# Mutating a nanobody against tRNA 2-thiouridine synthesizing protein A

The nanobody covered a patch of tRNA 2-thiouridine synthesizing protein A made of β-strands, their flanking loops and a neighbouring helix. The strands offered mostly nonpolar side chains, while the loops and helix carried several charged ones.

Target sequence: MTGGPPPPAGGTEPARAEPARAEPARAVVDARGRRCPIPIIELARHLGDVEVGQLIELLADDPAAAADVAAWCRMRGHELVAAQHPPLGGDSYLVRRCR

Starting nanobody: EVQLVESGGGVVQPGGSLRLSCAASGFTFSDYRMYWYRQAAGIERELIASINNNGRPFYVKSVKGRFTISRDNSENTMYLQMNSLRAEDTGLYYCAKGENKDGSILSYFPEDMDYWGQGTLVTVSS

Structure prediction before any mutation:
Amino acid sequence: MTGGPPPPAGGTEPARAEPARAEPARAVVDARGRRCPIPIIELARHLGDVEVGQLIELLADDPAAAADVAAWCRMRGHELVAAQHPPLGGDSYLVRRCR
Amino acid sequence: EVQLVESGGGVVQPGGSLRLSCAASGFTFSDYRMYWYRQAAGIERELIASINNNGRPFYVKSVKGRFTISRDNSENTMYLQMNSLRAEDTGLYYCAKGENKDGSILSYFPEDMDYWGQGTLVTVSS
Repeated sequence: MTGGPPPPAGGTEPARAEPARAEPARAVVDARGRRCPIPIIELARHLGDVEVGQLIELLADDPAAAADVAAWCRMRGHELVAAQHPPLGGDSYLVRRCR
Repeated sequence: EVQLVESGGGVVQPGGSLRLSCAASGFTFSDYRMYWYRQAAGIERELIASINNNGRPFYVKSVKGRFTISRDNSENTMYLQMNSLRAEDTGLYYCAKGENKDGSILSYFPEDMDYWGQGTLVTVSS
């Protein structure tokens, strides 16, 4: 509605229909190279950088982060919207702040 | 006064390479995450790469594996080595500085940047 479009970085497909466009993360916590639990600590520390209803993205390499993010979201009442596990590393966890 | 000056743009064939530089002044360069954005004709600036104050890179998917971002804090300069260039890499390349000193957080959004360079043009054409 408002004219403040977030058109962020690349990977955008040609606009044919208006499919469910992935909302870009308002902020990205880059915790790659850190072992658990540090990525979750960093995510929690920066949750206040987004408003309720907005997305925050965590980048992490530790394989334990997938389970830890999911558990943290459930415990704190947030939503794990997506997880990506690229073959070159740098897993991405997209979290919606719910409270 | 904060100034960011990009250089190194030019015309190159597909598959070619270019190295961009961003010379920074007027702030403590080593405290800040730095960014490369690009703007193709008719579209908004898009993040392509970022480097935190300790040298850890971030790349968007379309450039990962082809571009290498680096910084030299003693020279207050950030670099972008671009290899395997494609026609879709054509555009103005900007360096940018955000407000936050926290190197663990980055933003996709150009409106979160407080200073921009003038841009350097990269043209990839056969």

Residues are numbered sequentially along each chain, without an antibody numbering scheme. At the start, the binder's CDR3 paired backbone to backbone with target Val28 and Asp30 and reached Arg26, Arg45 and His46, while CDR2 met target Arg32 and Leu59.

Each variant was built from and compared with the reference, the best design up to that point. All structures and binding effects described here were computed, and none was measured in a laboratory.

## F109R

Arginine in place of CDR3 Phe109 was predicted to destabilize the complex. The phenylalanine had rested against target Pro6, Pro24 and Arg26, whereas the variant could not be placed reliably, leaving its contacts unknown. The starting design remained the reference.

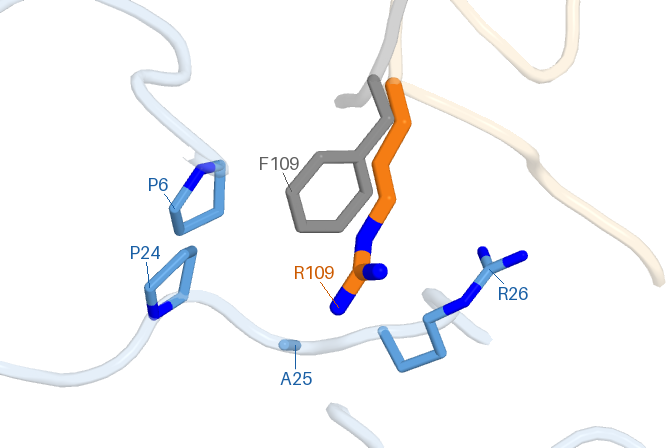
F109R laid onto the reference pose, with the old side chain gray, the new one orange and target Pro6, Pro24, Ala25 and Arg26 blue. Throughout, dashed lines are the polar contacts of just the one model drawn; the text follows the consensus of the predictions, so the two can differ.

## I105F

With phenylalanine replacing CDR3 Ile105, the nanobody was predicted to bind far better. Isoleucine had touched target Ala27, Val29 and His46; the ring kept Ala27 and His46 and exchanged Val29 for Asp49, perhaps filling the space between strand and helix more fully.

The pose also shifted. Binder Arg56 gained a salt bridge with target Asp30, and binder Phe58 and Tyr108 reached target Val28 and Ala25, respectively, although binder Ser104 lost its hydrogen bond to His46. I105F was carried forward.

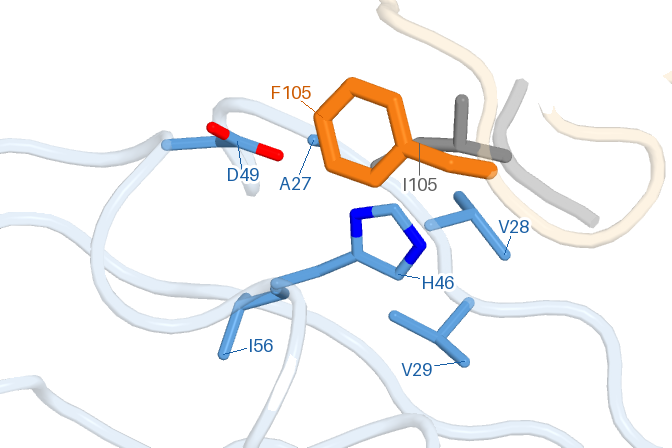
I105F among target Ala27, Val29, His46 and Asp49.

## F109T

Threonine at binder position 109 was predicted to be tolerated, with little net change. Phenylalanine had contacted target Pro24 and Arg26, and the smaller residue retained only Arg26. A new hydrogen bond from binder Ser107 to that arginine may have compensated. The mutation was not kept.

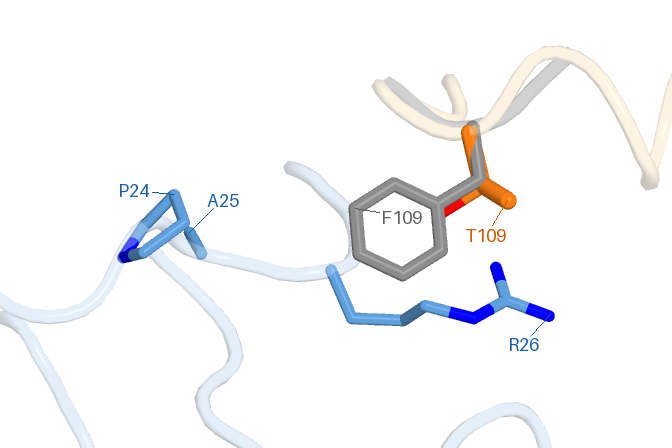
F109T beside target Pro24, Ala25 and Arg26.

## F109D

Aspartate at the same position was predicted to be severely damaging. No dependable pose emerged to show what replaced the ring's contacts with target Pro24 and Arg26. A short carboxylate is costly to shield from water, which may have outweighed any attraction to the arginine.

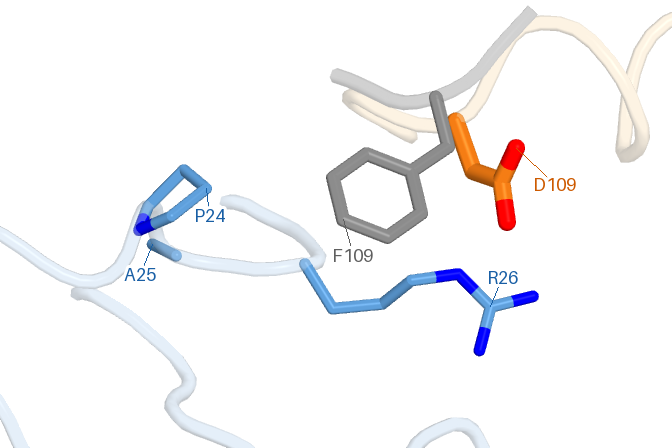
F109D laid onto the reference pose near target Pro24, Ala25 and Arg26.

## S107D

Changing CDR3 Ser107 to aspartate was predicted to destabilize the complex greatly. Serine had formed a hydrogen bond to the backbone of target Arg26. Aspartate cannot donate such a bond as a hydroxyl can, but the variant's pose was too uncertain to establish a cause.

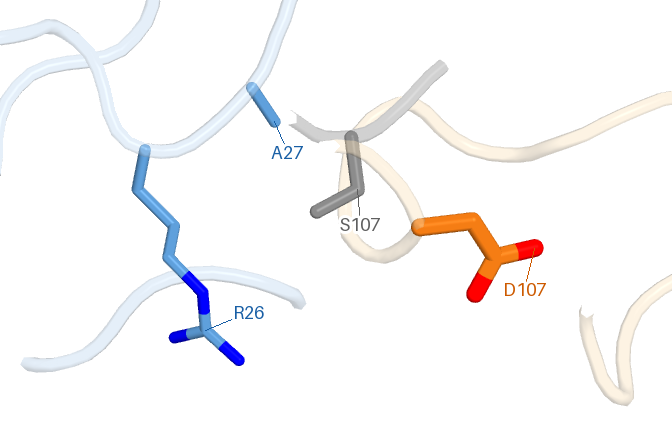
S107D laid onto the reference pose near target Arg26 and Ala27.

## S107W

Tryptophan at position 107 was predicted to be highly advantageous. In place of serine's hydrogen bond, the indole lay against target Arg26, Ala27 and Asp49. Binder Phe109 gained a backbone hydrogen bond with Arg26, while binder Pro57 lost one to target Arg32.

A broad ring spanning strand and helix apparently offered more than the small polar contact had. S107W joined I105F in the new reference.

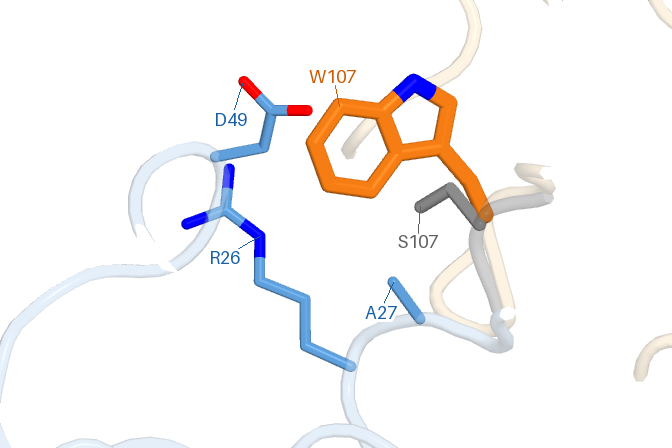
S107W with target Arg26, Ala27 and Asp49.

## Y108F

Removing the hydroxyl of CDR3 Tyr108 was predicted to be very harmful. Phenylalanine preserved the backbone hydrogen bond with target Arg26 but lost tyrosine's packing against Ala25, Arg26 and Val28. Neighbouring binder Phe109 also lost its Ala25 contact and its backbone bond with Arg26, although binder Pro57 regained its bond to target Arg32. The hydroxyl may have helped to seat this stretch of the loop.

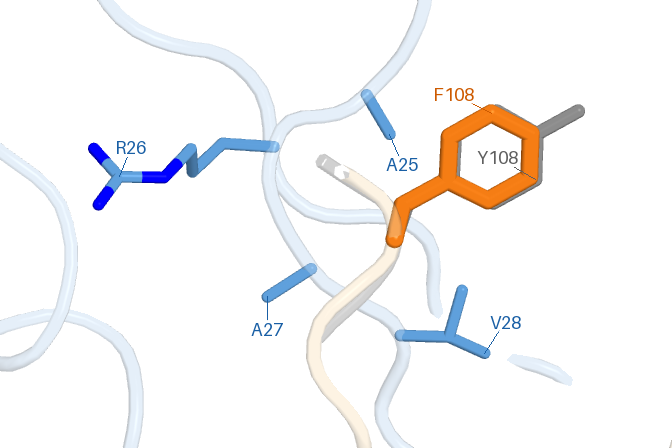
Y108F alongside target Ala25, Arg26, Ala27 and Val28.

## F58E

The variant with glutamate in place of CDR2 Phe58 was predicted to bind far worse. Phenylalanine had covered target Val28 and Leu59, and the variant had no reliable pose. A charged group probably suited these two hydrophobic side chains poorly, since neither could replace the water around it.

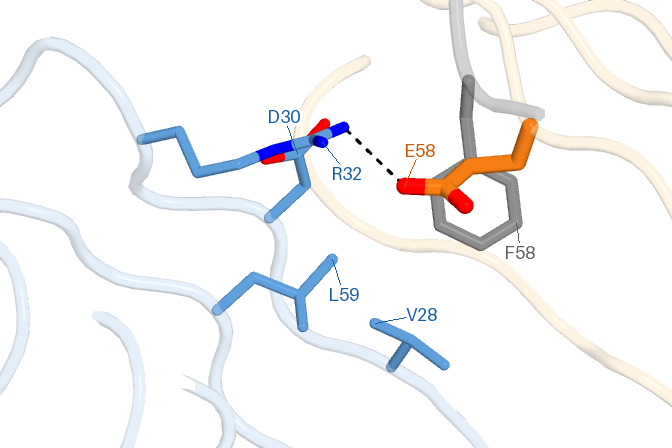
F58E near target Val28, Asp30, Arg32 and Leu59.

## F109K

Lysine at position 109 was predicted to be harmless, though no improvement. It kept phenylalanine's packing with target Pro24 and Arg26 but lost the Ala25 contact and the backbone bond. Elsewhere, binder Lys101 gained a salt bridge with target Asp49.

Positive charge alone therefore seemed unlikely to explain the F109R result, although that mutation had been made in a different reference. Phe109 was retained.

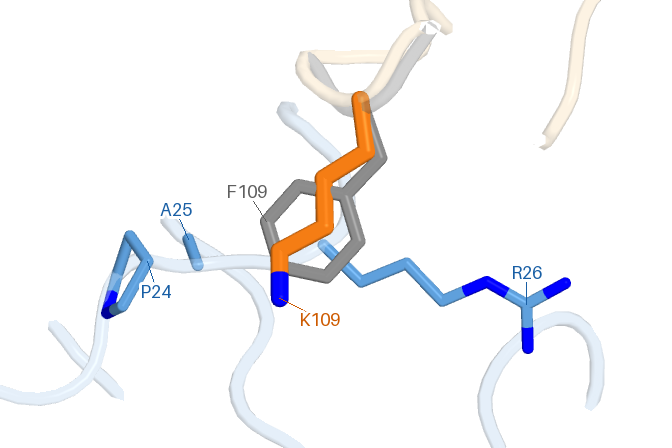
F109K with target Pro24, Ala25 and Arg26, the old binder laid onto the new pose.

## D102I

Replacing CDR3 Asp102 with isoleucine was predicted to destabilize the complex strongly. Despite lying near the like charge of target Glu42, aspartate had made a salt bridge with Arg45 and both hydrogen-bonded to and packed against His46. Isoleucine only grazed those two residues, and binder Trp107 lost contact with target Asp49. Nothing new appeared to offset these losses along the helix.

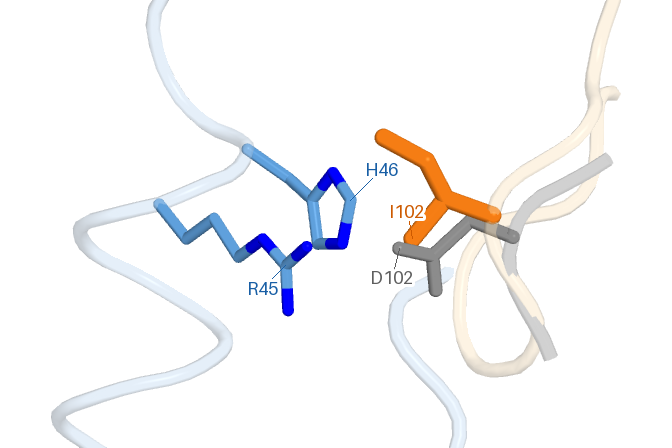
D102I facing target Arg45 and His46.

## L106Y

Tyrosine in place of CDR3 Leu106 was predicted to be very damaging. Both residues packed against target Val28 and paired with its backbone, so local contacts did not explain the result. The larger ring may have acted indirectly: the pose moved, separating binder Phe58 from Val28 and ending binder Asp102's packing against target His46. Binder Lys64 also drew away from the like charge of target Arg32, evidently too small a relief.

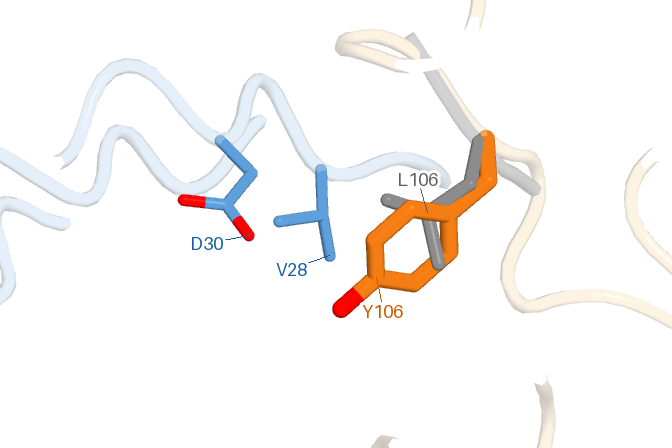
L106Y beside target Val28 and Asp30.

## D112R

Reversing the charge of CDR3 Asp112 with arginine was predicted to be harmful. A salt bridge with target Arg26 gave way to a glancing contact with Asp49. Binder Glu111 took over the bridge and binder Pro57 regained its bond to target Arg32, but binder Phe109 lost its Ala25 contact and backbone bond with Arg26. The substitute bridge may have come at the cost of the loop's fit.

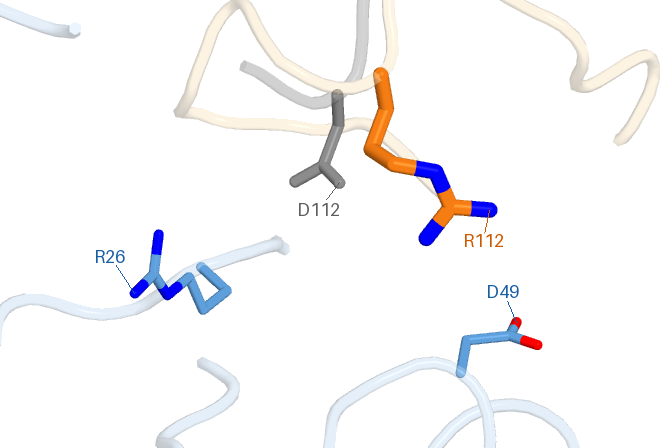
D112R with target Arg26 and Asp49.

## E111K

With lysine replacing CDR3 Glu111, the nanobody was predicted to bind worse. Glutamate had made no consistent target contact, whereas lysine brought a positive charge close to target Arg26, and binder Phe109 lost its backbone bond with that residue. Repulsion was a plausible cause, suggesting that charge mattered even at the rim of the interface.

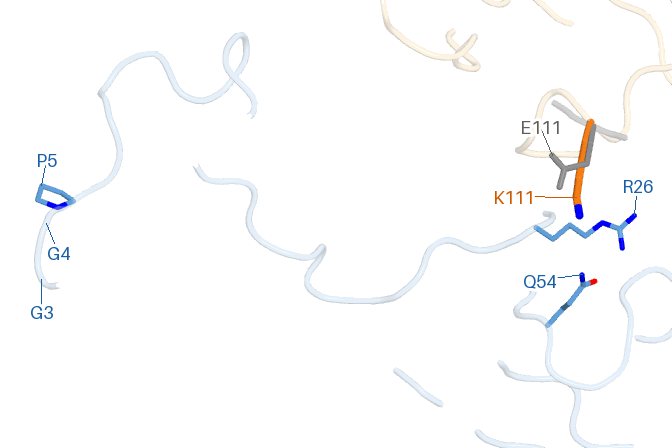
E111K with target Pro5, Arg26 and Gln54.

## D102M

Methionine at position 102 was predicted to be tolerated, leaving binding about the same. It gave up aspartate's bonds to target Arg45 and His46 and only brushed the histidine, while binder Trp107 again lost target Asp49. This time, however, binder Lys101 packed against Asp49 and formed a salt bridge with it, and binder Phe105 reached target Ile56.

These gains, absent with isoleucine, may explain why two nonpolar replacements fared so differently. The reference kept Asp102.

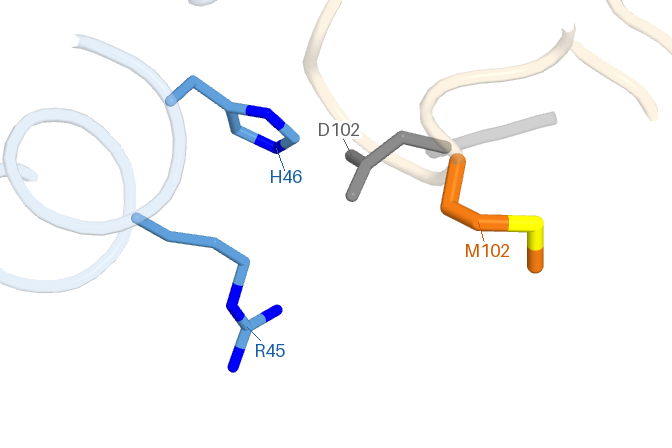
D102M facing target Arg45 and His46.

## S104Q

Exchanging CDR3 Ser104 for glutamine was predicted to neither stabilize nor destabilize the complex appreciably. Serine's hydrogen bond to target Glu42 disappeared, the backbone pairing with Asp30 persisted, and binder Pro57 regained its bond to target Arg32. The backbone seemed to matter more here than the side chain. Serine stayed.

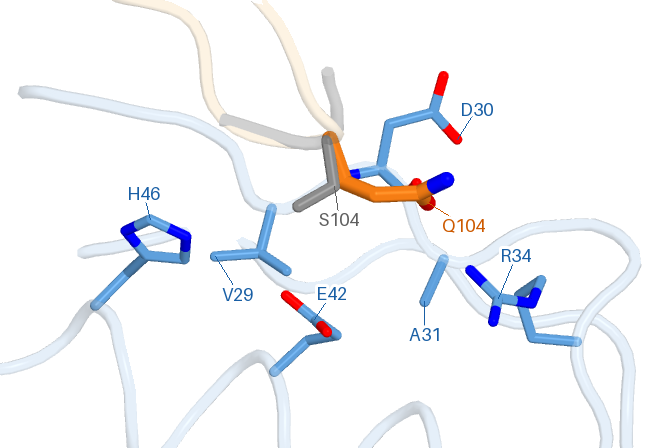
S104Q among target Asp30, Arg34, Glu42 and His46.

## W107N

Asparagine in place of binder Trp107 was predicted to be severely harmful. Where the indole had covered target Arg26, Ala27 and Asp49, the small amide scarcely reached the first two. The pose shifted, and binder Phe109 lost its Ala25 contact and backbone bond with Arg26, although binder Pro57 recovered its bond to target Arg32. Together with serine and aspartate, this result suggested that small polar residues left a useful surface uncovered.

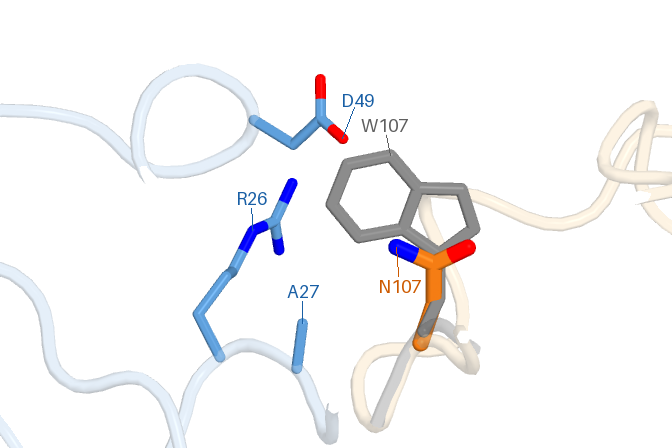
W107N with target Arg26, Ala27 and Asp49.

## R56Y

Tyrosine replacing CDR2 Arg56 was predicted to be harmless but no more helpful. Arginine had formed a salt bridge with target Asp30 and a hydrogen bond to the backbone of Arg32, while sitting near that residue's positive charge. Tyrosine simply lay against Arg32, to which binder Pro57 regained its bond. Lost attraction and relieved repulsion may have roughly cancelled, and the mutation was not kept.

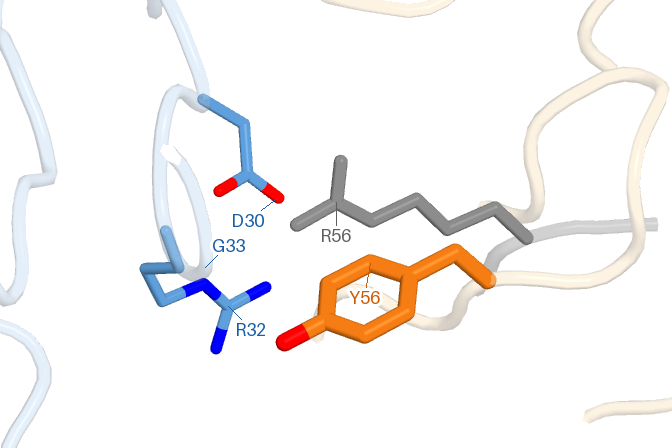
R56Y near target Asp30, Arg32 and Gly33.

## What this target wants from a binder

The best design overall was I105F/S107W, which had a confidently modelled interface and was predicted to bind far better than the starting nanobody.

Final sequence: EVQLVESGGGVVQPGGSLRLSCAASGFTFSDYRMYWYRQAAGIERELIASINNNGRPFYVKSVKGRFTISRDNSENTMYLQMNSLRAEDTGLYYCAKGENKDGSFLWYFPEDMDYWGQGTLVTVSS

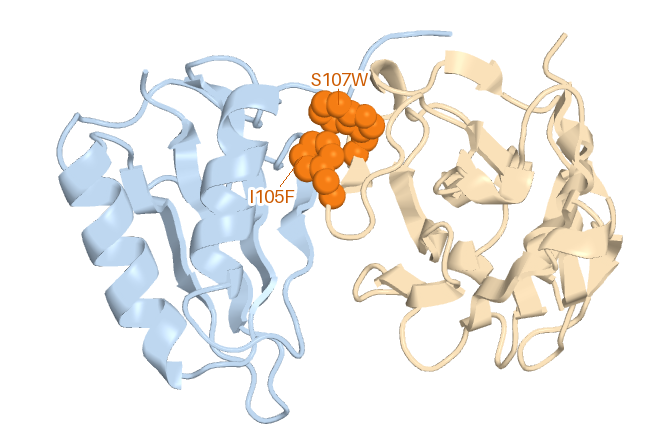
The final complex, with the target pale blue, the binder pale orange and the I105F/S107W side chains as orange spheres.

The predictions favored a CDR3 whose backbone paired with target Arg26, Val28 and Asp30, with large aromatic side chains at binder positions 105 and 107 spanning from target Ala27 to the helix. Around target Val28, they favored keeping binder Phe58, Leu106 and Tyr108, including its hydroxyl. Binder Asp112 suited target Arg26, and binder Asp102 suited target Arg45 and His46, although methionine there did about as well. Binder positions 56, 104 and 109 accepted some substitutions without gain.

The predictions disfavored small polar residues at binder position 107, glutamate at 58, isoleucine at 102, tyrosine at 106, and aspartate or arginine at 109. They also argued against positive charges at 111 and 112, near target Arg26.